The starting design is an antibody Fv that sits against helices and neighbouring loops of 6,7-dimethyl-8-ribityllumazine synthase from a Marinimicrobia bacterium. Nothing here is measured in a lab: every structure and outcome is computed.

Target: MIDISKIRLSIVVSEFNNMITDSLKDSAIGYFIDNGGDRSKVNIHSVPGAFEIPGVVSKLIKNNKADIVVALGCIIKGETPHFDYIATETSRALMRMIVDSDIPIGFGVLTTNDMQQAIDRSKSDDTNKGREAMHAAFELYKTYKGISI

Starting design: VH: DVQLQESGPSLVKPSQTLSLTCSVTGDSVTSTFWSWIRKFPGNRLEYMGYVFSPRNAHYNPSLKSRISITRDTSKNQYYLDLNSVTTEDTATYYCANAINGYWGQGTLVTVSA VL: DIVLTQSPATLSVTPGNSVSLSCRASQSIGKMLHWYQQKSHESPRLLIKYATKLESGIPSRFRGRGRGTRFRLSINSVETEDFGMYFCQQLQRSNHTFGGGTKLEIK

Computed backbone of the complex, before any changes:
């Protein structure tokens, strides 16, 4: 019933802390491909920081540019005096879109106390938070199809 | 007690590939980002790149067409390959943990005919 | 790529005096900056992590300050063992570039 090879994946990924966010992105894409996804159906949208992620996700949804969206970012406490504000407002905007959208949105925006916590959450194994976000979005896609929304 | 040890040739001819090995003890090569860094005569440091996984490596743009950094989890090693070397590649080469500042002792590689 | 500009290139100091070394980034790097010391014939030695955190085993006379694009390393009461090269390195972008270095030498 579901032809996974036709699923269009859009990834919105922030450049701030891109050593971390590139690892999240690579594991998310790896999960998608390993589960039957087509690499040619993956579109990557880079933004400067996590605060710019919700706007791009919103445009992808409004213009029907993806069947699944995965948002990837990294905000580390102390990098900017606006850490709490950025983390809260980014999460709030993405959660609102998750609730309001028929398109599954995977949430992989890290908010950590230090770089080591970010590294620990971006290792190249099954604990990678980018992989987990992709996995959750994939399961949501199947669930949404079962509801026939 | 993380330790890093570089190994490989000390002399390479122009146009050849420079290949170095870093042996890691006290930590897993899969646990973090592992780097190659070189110091030129005149005390200038150049970051060459890192590897985290087969799909996650990053290279200094100035070296991008010539460099490859890979790892071998069974040997707990990671490697530098630098193609088409010239005398300008003569430097002391260091392997390093990208984040926590652990460095090998360095190995001098001379590129000359 | 993020360019780090260190100044001065050379700093001559009499032991016992204090110094301050500058590192400027071409764009904001938050606090993602390390300071290294490298003496002749030695590997670089990490002094300061993330702009302000003193590495274990480093004397308290070393102090890091800064955020964003402007960073300083201070050494209070320079000792003879402190002479050598000092480098800053940024870790905000994947190409973890170094500054050009400051040579600290005896006056």
């Amino acid at each position: 019933m579901i032809d996974i090879s036709k699923i269009r994946l859009s990834i919105v990924v922030s450049e701030f802390n891109n050593m971390i966010t590139d690892s999240l992105k690579d594991s998310a894409i790896g999960y998608f491909i390993d589960n039957g996804g087509d690499r040619s159906k993956v579109n990557i949208h880079s933004v400067p920081g996590a605060f710019e992620i919700p706007g791009v996700v919103s445009k992808l949804i409004k213009n029907n540019k993806a069947d699944i969206v995965v948002a990837l970012g990294c905000i580390i406490k102390g990098e900017t005096p606006h850490f709490d504000y950025i983390a809260t407002e980014t999460s709030r905007a993405l959660m609102r879109m998750i609730v309001d959208s028929d398109i599954p949105i995977g949430f992989g925006v890290l908010t950590t106390n230090d770089m080591q916590q970010a590294i620990d959450r971006s290792k190249s194994d099954d604990t990678n938070k980018g992989r987990e976000a992709m996995h959750a979005a994939f399961e949501l896609y199947k669930t949404y199809k079962g509801i026939s929304i | 007690d993380v330790q890093l040890q570089e190994s490989g040739p000390s002399l390479v001819k122009p146009s050849q590939t420079l290949s170095l090995t870093c042996s890691v003890t006290g930590d897993s090569v899969t646990s973090t980002f592992w780097s190659w860094i070189r110091k030129f005569p005149g005390n200038r440091l150049e970051y060459m790149g890192y590897v985290f996984s087969p799909r996650n490596a990053h290279y200094n743009p100035s070296l991008k067409s010539r460099i490859s950094i890979t790892r071998d989890t069974s040997k707990n090693q990671y490697y530098l390959d630098l193609n088409s070397v010239t005398t300008e590649d003569t430097a002391t080469y260091y392997c390093a943990n990208a984040i926590n500042g652990y460095w090998g002792q360095g190995t001098l590689v001379t590129v000359s005919a | 790529d993020i360019v780090l500009t260190q100044s001065p290139a050379t700093l001559s100091v009499t032991p016992g005096n204090s110094v301050s070394l500058s590192c400027r980034a071409s764009q904001s790097i938050g606090k993602m900056l390390h300071w290294y010391q490298q003496k002749s014939h030695e590997s670089p030695r990490l002094l300061i992590k993330y702009a302000t955190k003193l590495e274990s085993g480093i004397p308290s006379r070393f102090r890091g300050r800064g955020r964003g694009t402007r960073f300083r390393l201070s050494i209070n009461s320079v000792e003879t063992e402190d002479f050598g090269m000092y480098f800053c390195q940024q870790l905000q972008r994947s190409n973890h570039t170094f500054g050009g270095g400051t040579k600290l030498e005896i006056k």

Binder residues are marked HC (heavy chain) or LC (light chain), and unmarked residues are the target's. Numbering is sequential along each chain, with no antibody scheme.

HC Phe33, HC Tyr50, HC Ile99 and LC His96 gather around Met19, while HC Phe52 lies against Ser23, Ser122 and Lys123. CDR-L3 runs along Glu15 to Met19. Each mutant is built on and compared with the reference, the best design so far.

## Mutant 1

Does HC N56H+I99V make the complex less stable?

Prediction: No, stability is about the same. HC His56 trades a hydrogen bond to Ser23 for packing against Ser23 and Asp26. The shorter HC Val99 keeps Ile119 but loses Met19. Neither mutation is kept.

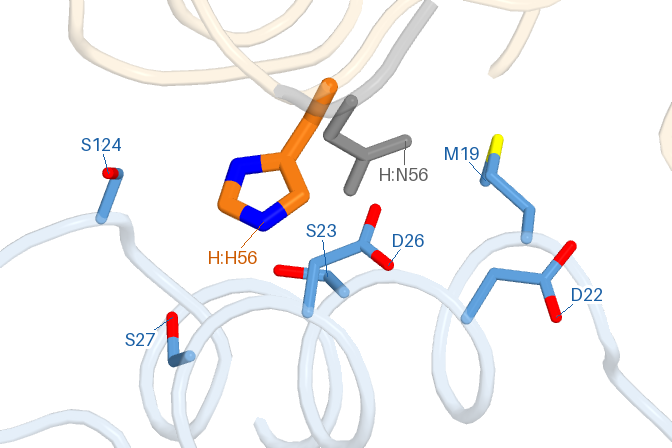
HC N56H near Ser23 and Asp26, with the old side chain gray, the new one orange and target residues blue. Dashes in these pictures mark polar contacts in a single prediction; the text counts only contacts that most of the models share.

## Mutant 2

Up, down or flat: where does HC N100Q take binding?

Prediction: Flat. Either amide only grazes Gln116 from CDR-H3, so the extra length seems to offer little. The reference stands.

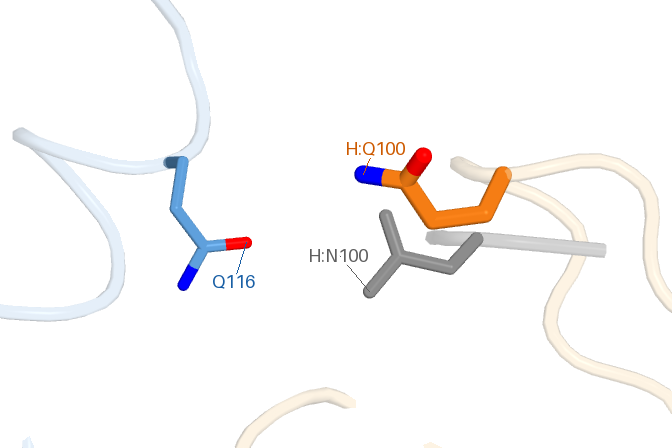
HC N100Q beside Gln116.

## Mutant 3

What does HC Y50F + LC S94H do to affinity?

Prediction: It leaves it about the same. HC Phe50 still rests on Met19, suggesting that the hydroxyl is dispensable. LC His94 keeps its backbone bond to Asn18 and exchanges serine's other hydrogen bonds for one to Asp22 and packing against Asn18, Met19 and Asp22. Neither is kept.

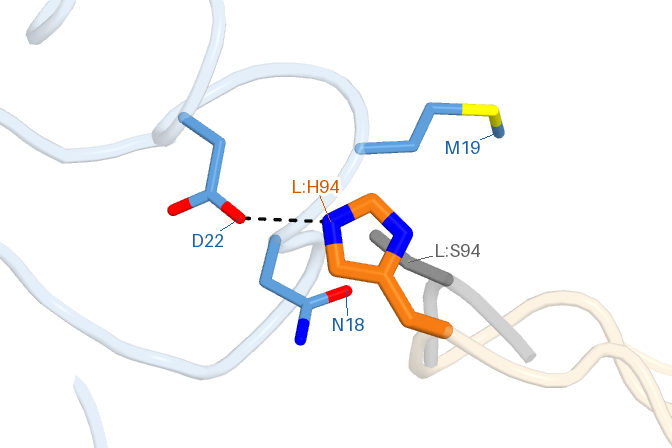
LC S94H with Asn18, Met19 and Asp22.

## Mutant 4

Would ordering LC H96L give me a better binder?

Prediction: Yes, a better one. In CDR-L3, histidine presses against Met19, whereas leucine only brushes it. Elsewhere, HC Phe33 gains Ile20 and HC Phe52 gains Ile119, although light-chain contacts with Met115 and the Met19 backbone go. Removing a polar ring may let the heavy chain settle onto the hydrophobic patch. This mutant becomes the reference.

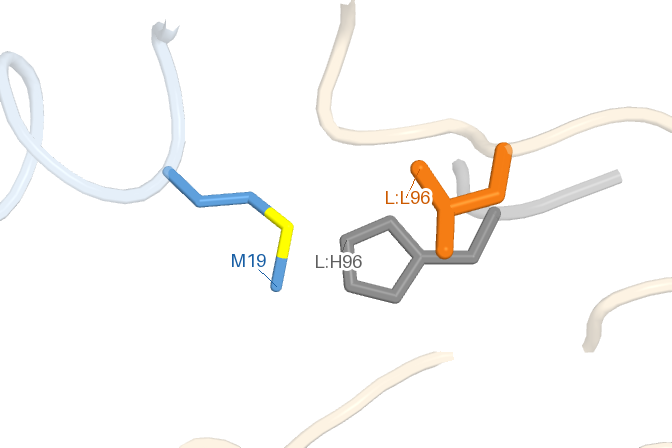
LC H96L beside Met19.

## Mutant 5

How does HC Y50E change binding?

Prediction: It erodes binding severely. Glutamate still reaches Met19 from CDR-H2, but HC Phe33 loses Ile20. Replacing a broad ring with a charge beside a nonpolar side chain is probably costly. The mutation is dropped.

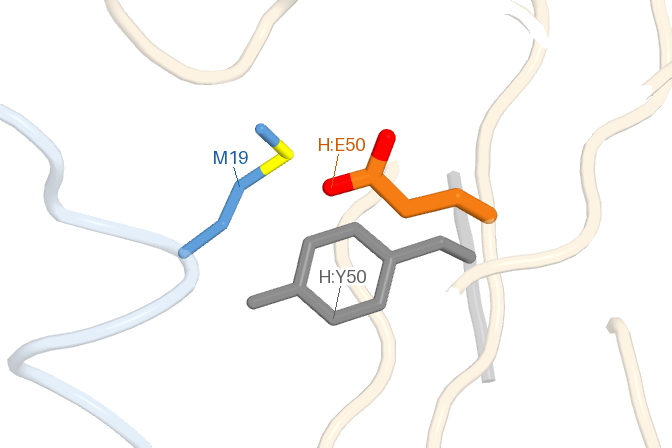
HC Y50E beside Met19.

## Mutant 6

Would HC Y50M be preferred over the reference?

Prediction: No, the reference binds far better. Methionine also contacts Met19, yet HC Phe52 loses Ile119 and LC Gln92 loses its backbone bond to Asn17. Since an uncharged replacement also fails, while phenylalanine is tolerated in Mutant 3, the ring's shape probably matters.

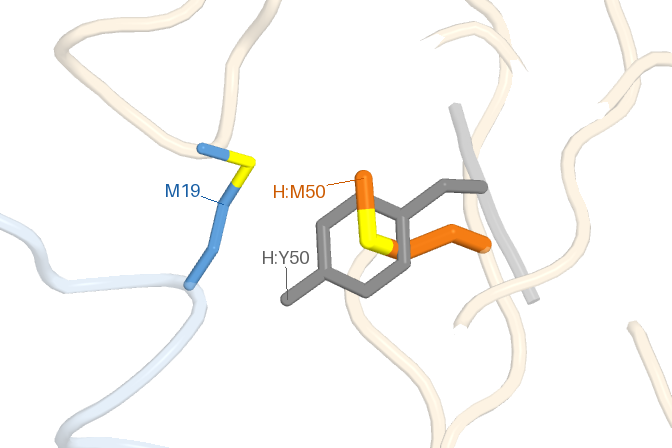
HC Y50M beside Met19.

## Mutant 7

Does LC Q92V+R93I make the association less stable?

Prediction: No, it becomes more stable. LC Val92 keeps the packing against Phe16 and the backbone-to-backbone bond with Asn17, adding another with Asn18. LC Ile93 gives up arginine's salt bridge to Glu15 and leans on Asn18. Both new residues are β-branched, which may favor an extended backbone suited to this pairing, though neither can be credited alone. Both join LC H96L in the reference.

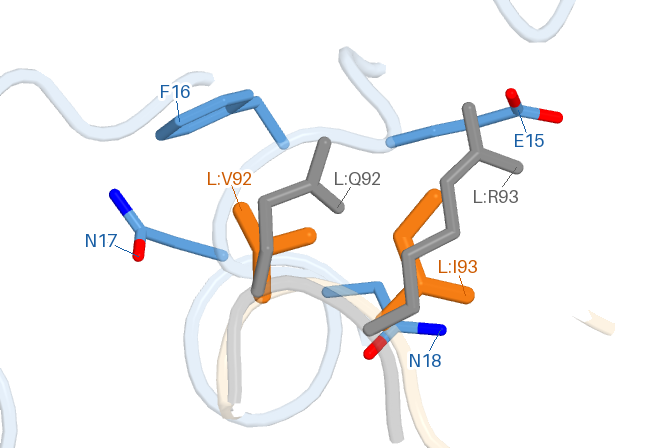
LC Q92V+R93I along Glu15, Phe16, Asn17 and Asn18.

## Mutant 8

Does binding go up, go down or stay flat with HC F52D?

Prediction: Far down. Phenylalanine spans Ser23, Ile119, Ser122 and Lys123. Aspartate hydrogen-bonds to Ser23 and, through its backbone, Ser124, but the packing disappears and its CDR-H2 neighbours lose their bonds to those serines. Polar contacts apparently cannot replace the ring's broad surface, and the mutation is dropped.

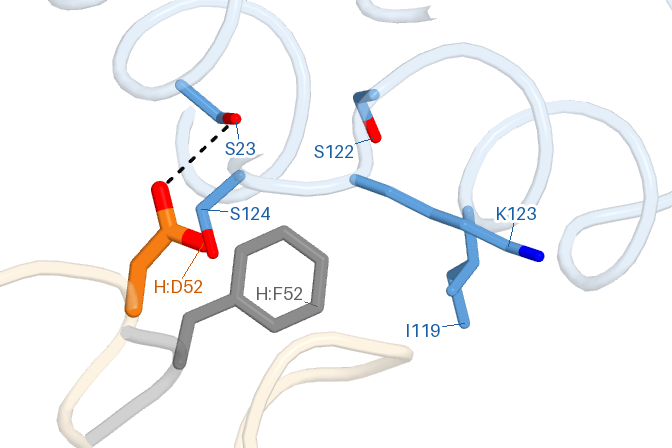
HC F52D among Ser23, Ile119, Ser122, Lys123 and Ser124.

## Mutant 9

What happens to affinity with HC S53N + LC L96Y?

Prediction: It falls. HC Asn53 exchanges serine's hydrogen bond to Ser124 for bonds to Ser23 and Ser27, while HC Asn56 loses its bond to Ser23. LC Tyr96 packs against Met19, as leucine now does, and adds bonds to Asn18 and the Met19 backbone. A polar ring may again be unwelcome there, but the effects cannot be separated. Neither is kept.

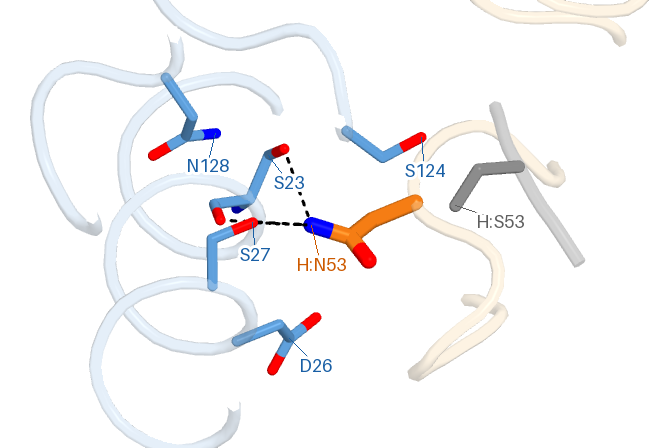
HC S53N with Ser23, Ser27 and Ser124.

## Mutant 10

Would I get a better binder by ordering HC R55D?

Prediction: No, an equivalent one. Arginine merely skims Asp26, and aspartate makes no lasting contact. This CDR-H2 position seems too peripheral for a charge reversal to matter. The reference is unchanged.

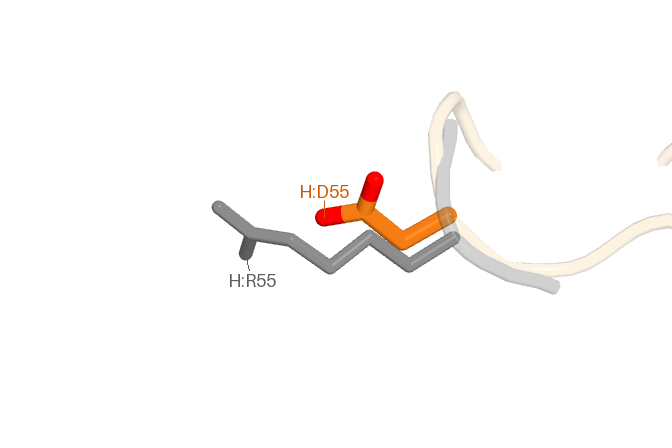
HC R55D, with no target residue close enough to draw.

## Mutant 11

Briefly, how does LC I29V change binding?

Prediction: It leaves binding much as it is. Both side chains sit in CDR-L1 at the fringe of Phe16, so the lost methyl group probably contributes little. The mutation is not kept.

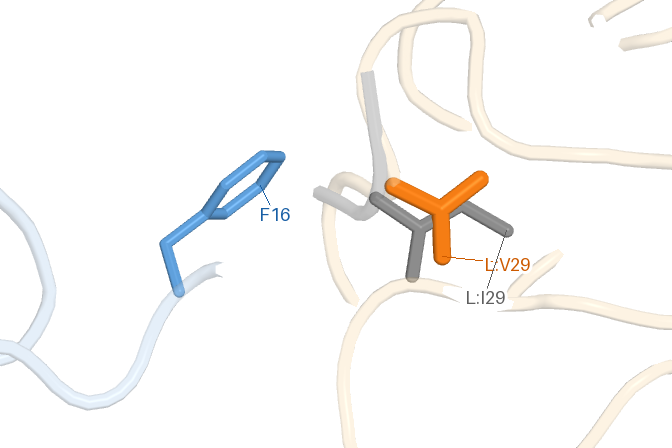
LC I29V near Phe16.

## Mutant 12

Is HC T30V preferable to the reference for engaging the target?

Prediction: No, neither binds noticeably better. Threonine and the similarly shaped valine scarcely reach Lys123 from CDR-H1, so the hydroxyl appears unimportant. Threonine stays.

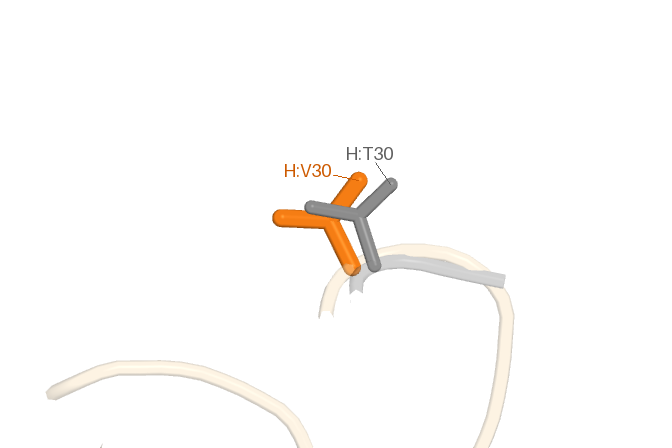
HC T30V, with no target residue near enough to show.

## Mutant 13

Does HC F33W destabilize the complex?

Prediction: Yes, it becomes less stable. Tryptophan retains this CDR-H1 position's contacts with Met19, Ile20 and Ile119. However, HC Phe52 shifts from Ile119 and Ser122 onto Ser124, and HC Ser53 loses its bond to Ser124. The larger ring may displace CDR-H2. Phenylalanine stays.

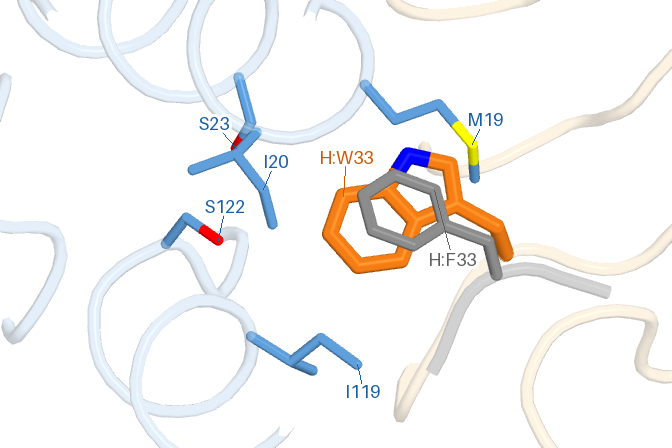
HC F33W with Met19, Ile20 and Ile119.

## Mutant 14

Up, down or flat: how does HC N56H + LC I29V affect binding?

Prediction: Flat. HC His56 packs against Ser23 and hydrogen-bonds to Asp26, perhaps offsetting asparagine's lost bond to Ser23. LC Val29 remains marginal to Phe16. This agrees with Mutants 1 and 11, and neither mutation is kept.

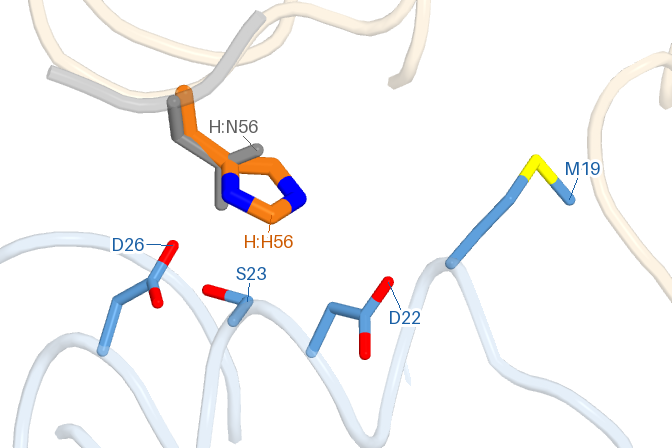
HC N56H with Met19, Asp22, Ser23 and Asp26.

## Mutant 15

What does HC Y50V+S53N do to affinity?

Prediction: It reduces it. HC Val50 hardly reaches Met19, where tyrosine packs. HC Asn53 again bonds to Ser23 instead of Ser124, and HC Asn56 turns from Ser23 to Asp26. Losing the ring is a plausible cause, but HC S53N, never tried alone, may contribute. Neither is kept.

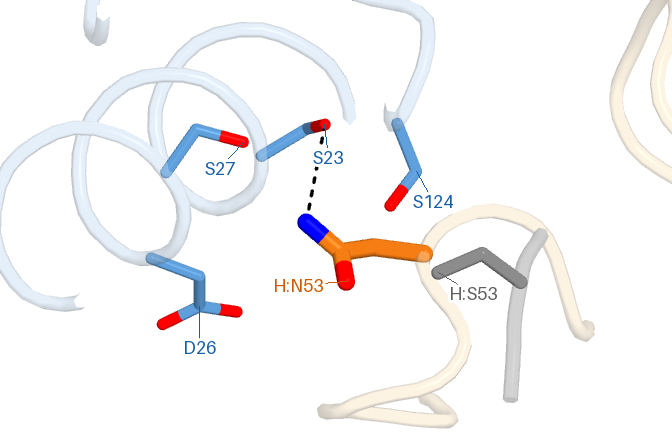
HC S53N with Ser23, Asp26, Ser27 and Ser124.

## The final design

The best design carries LC Q92V+R93I+H96L, all in CDR-L3, and is predicted to bind far better than the start.

Final design: VH: DVQLQESGPSLVKPSQTLSLTCSVTGDSVTSTFWSWIRKFPGNRLEYMGYVFSPRNAHYNPSLKSRISITRDTSKNQYYLDLNSVTTEDTATYYCANAINGYWGQGTLVTVSA VL: DIVLTQSPATLSVTPGNSVSLSCRASQSIGKMLHWYQQKSHESPRLLIKYATKLESGIPSRFRGRGRGTRFRLSINSVETEDFGMYFCQQLVISNLTFGGGTKLEIK

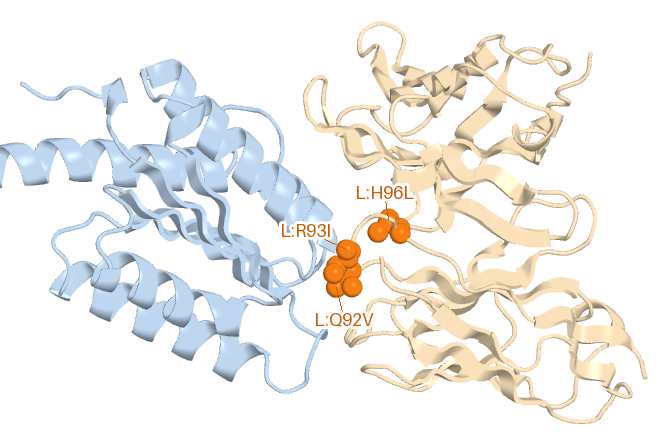
The final complex, with the target pale blue, the binder pale orange and the side chains of LC Q92V+R93I+H96L as orange spheres.

The predictions favor aromatic packing across Met19, Ile20 and Ile119: phenylalanine at HC 33 and HC 52, and tyrosine or perhaps phenylalanine at HC 50. Beside them, they favor leucine at LC 96, with β-branched hydrophobic residues at LC 92 and LC 93, where the loop pairs with the backbone of Asn17 and Asn18. Serine remains the safer choice at HC 53, while HC 56 and the peripheral positions tolerate the changes tried without gain.

They disfavor replacing the ring at HC 50 or HC 52 with an acid, putting methionine at HC 50, and enlarging HC 33. Around this hydrophobic patch, new hydrogen bonds are not predicted to make up for lost aromatic packing.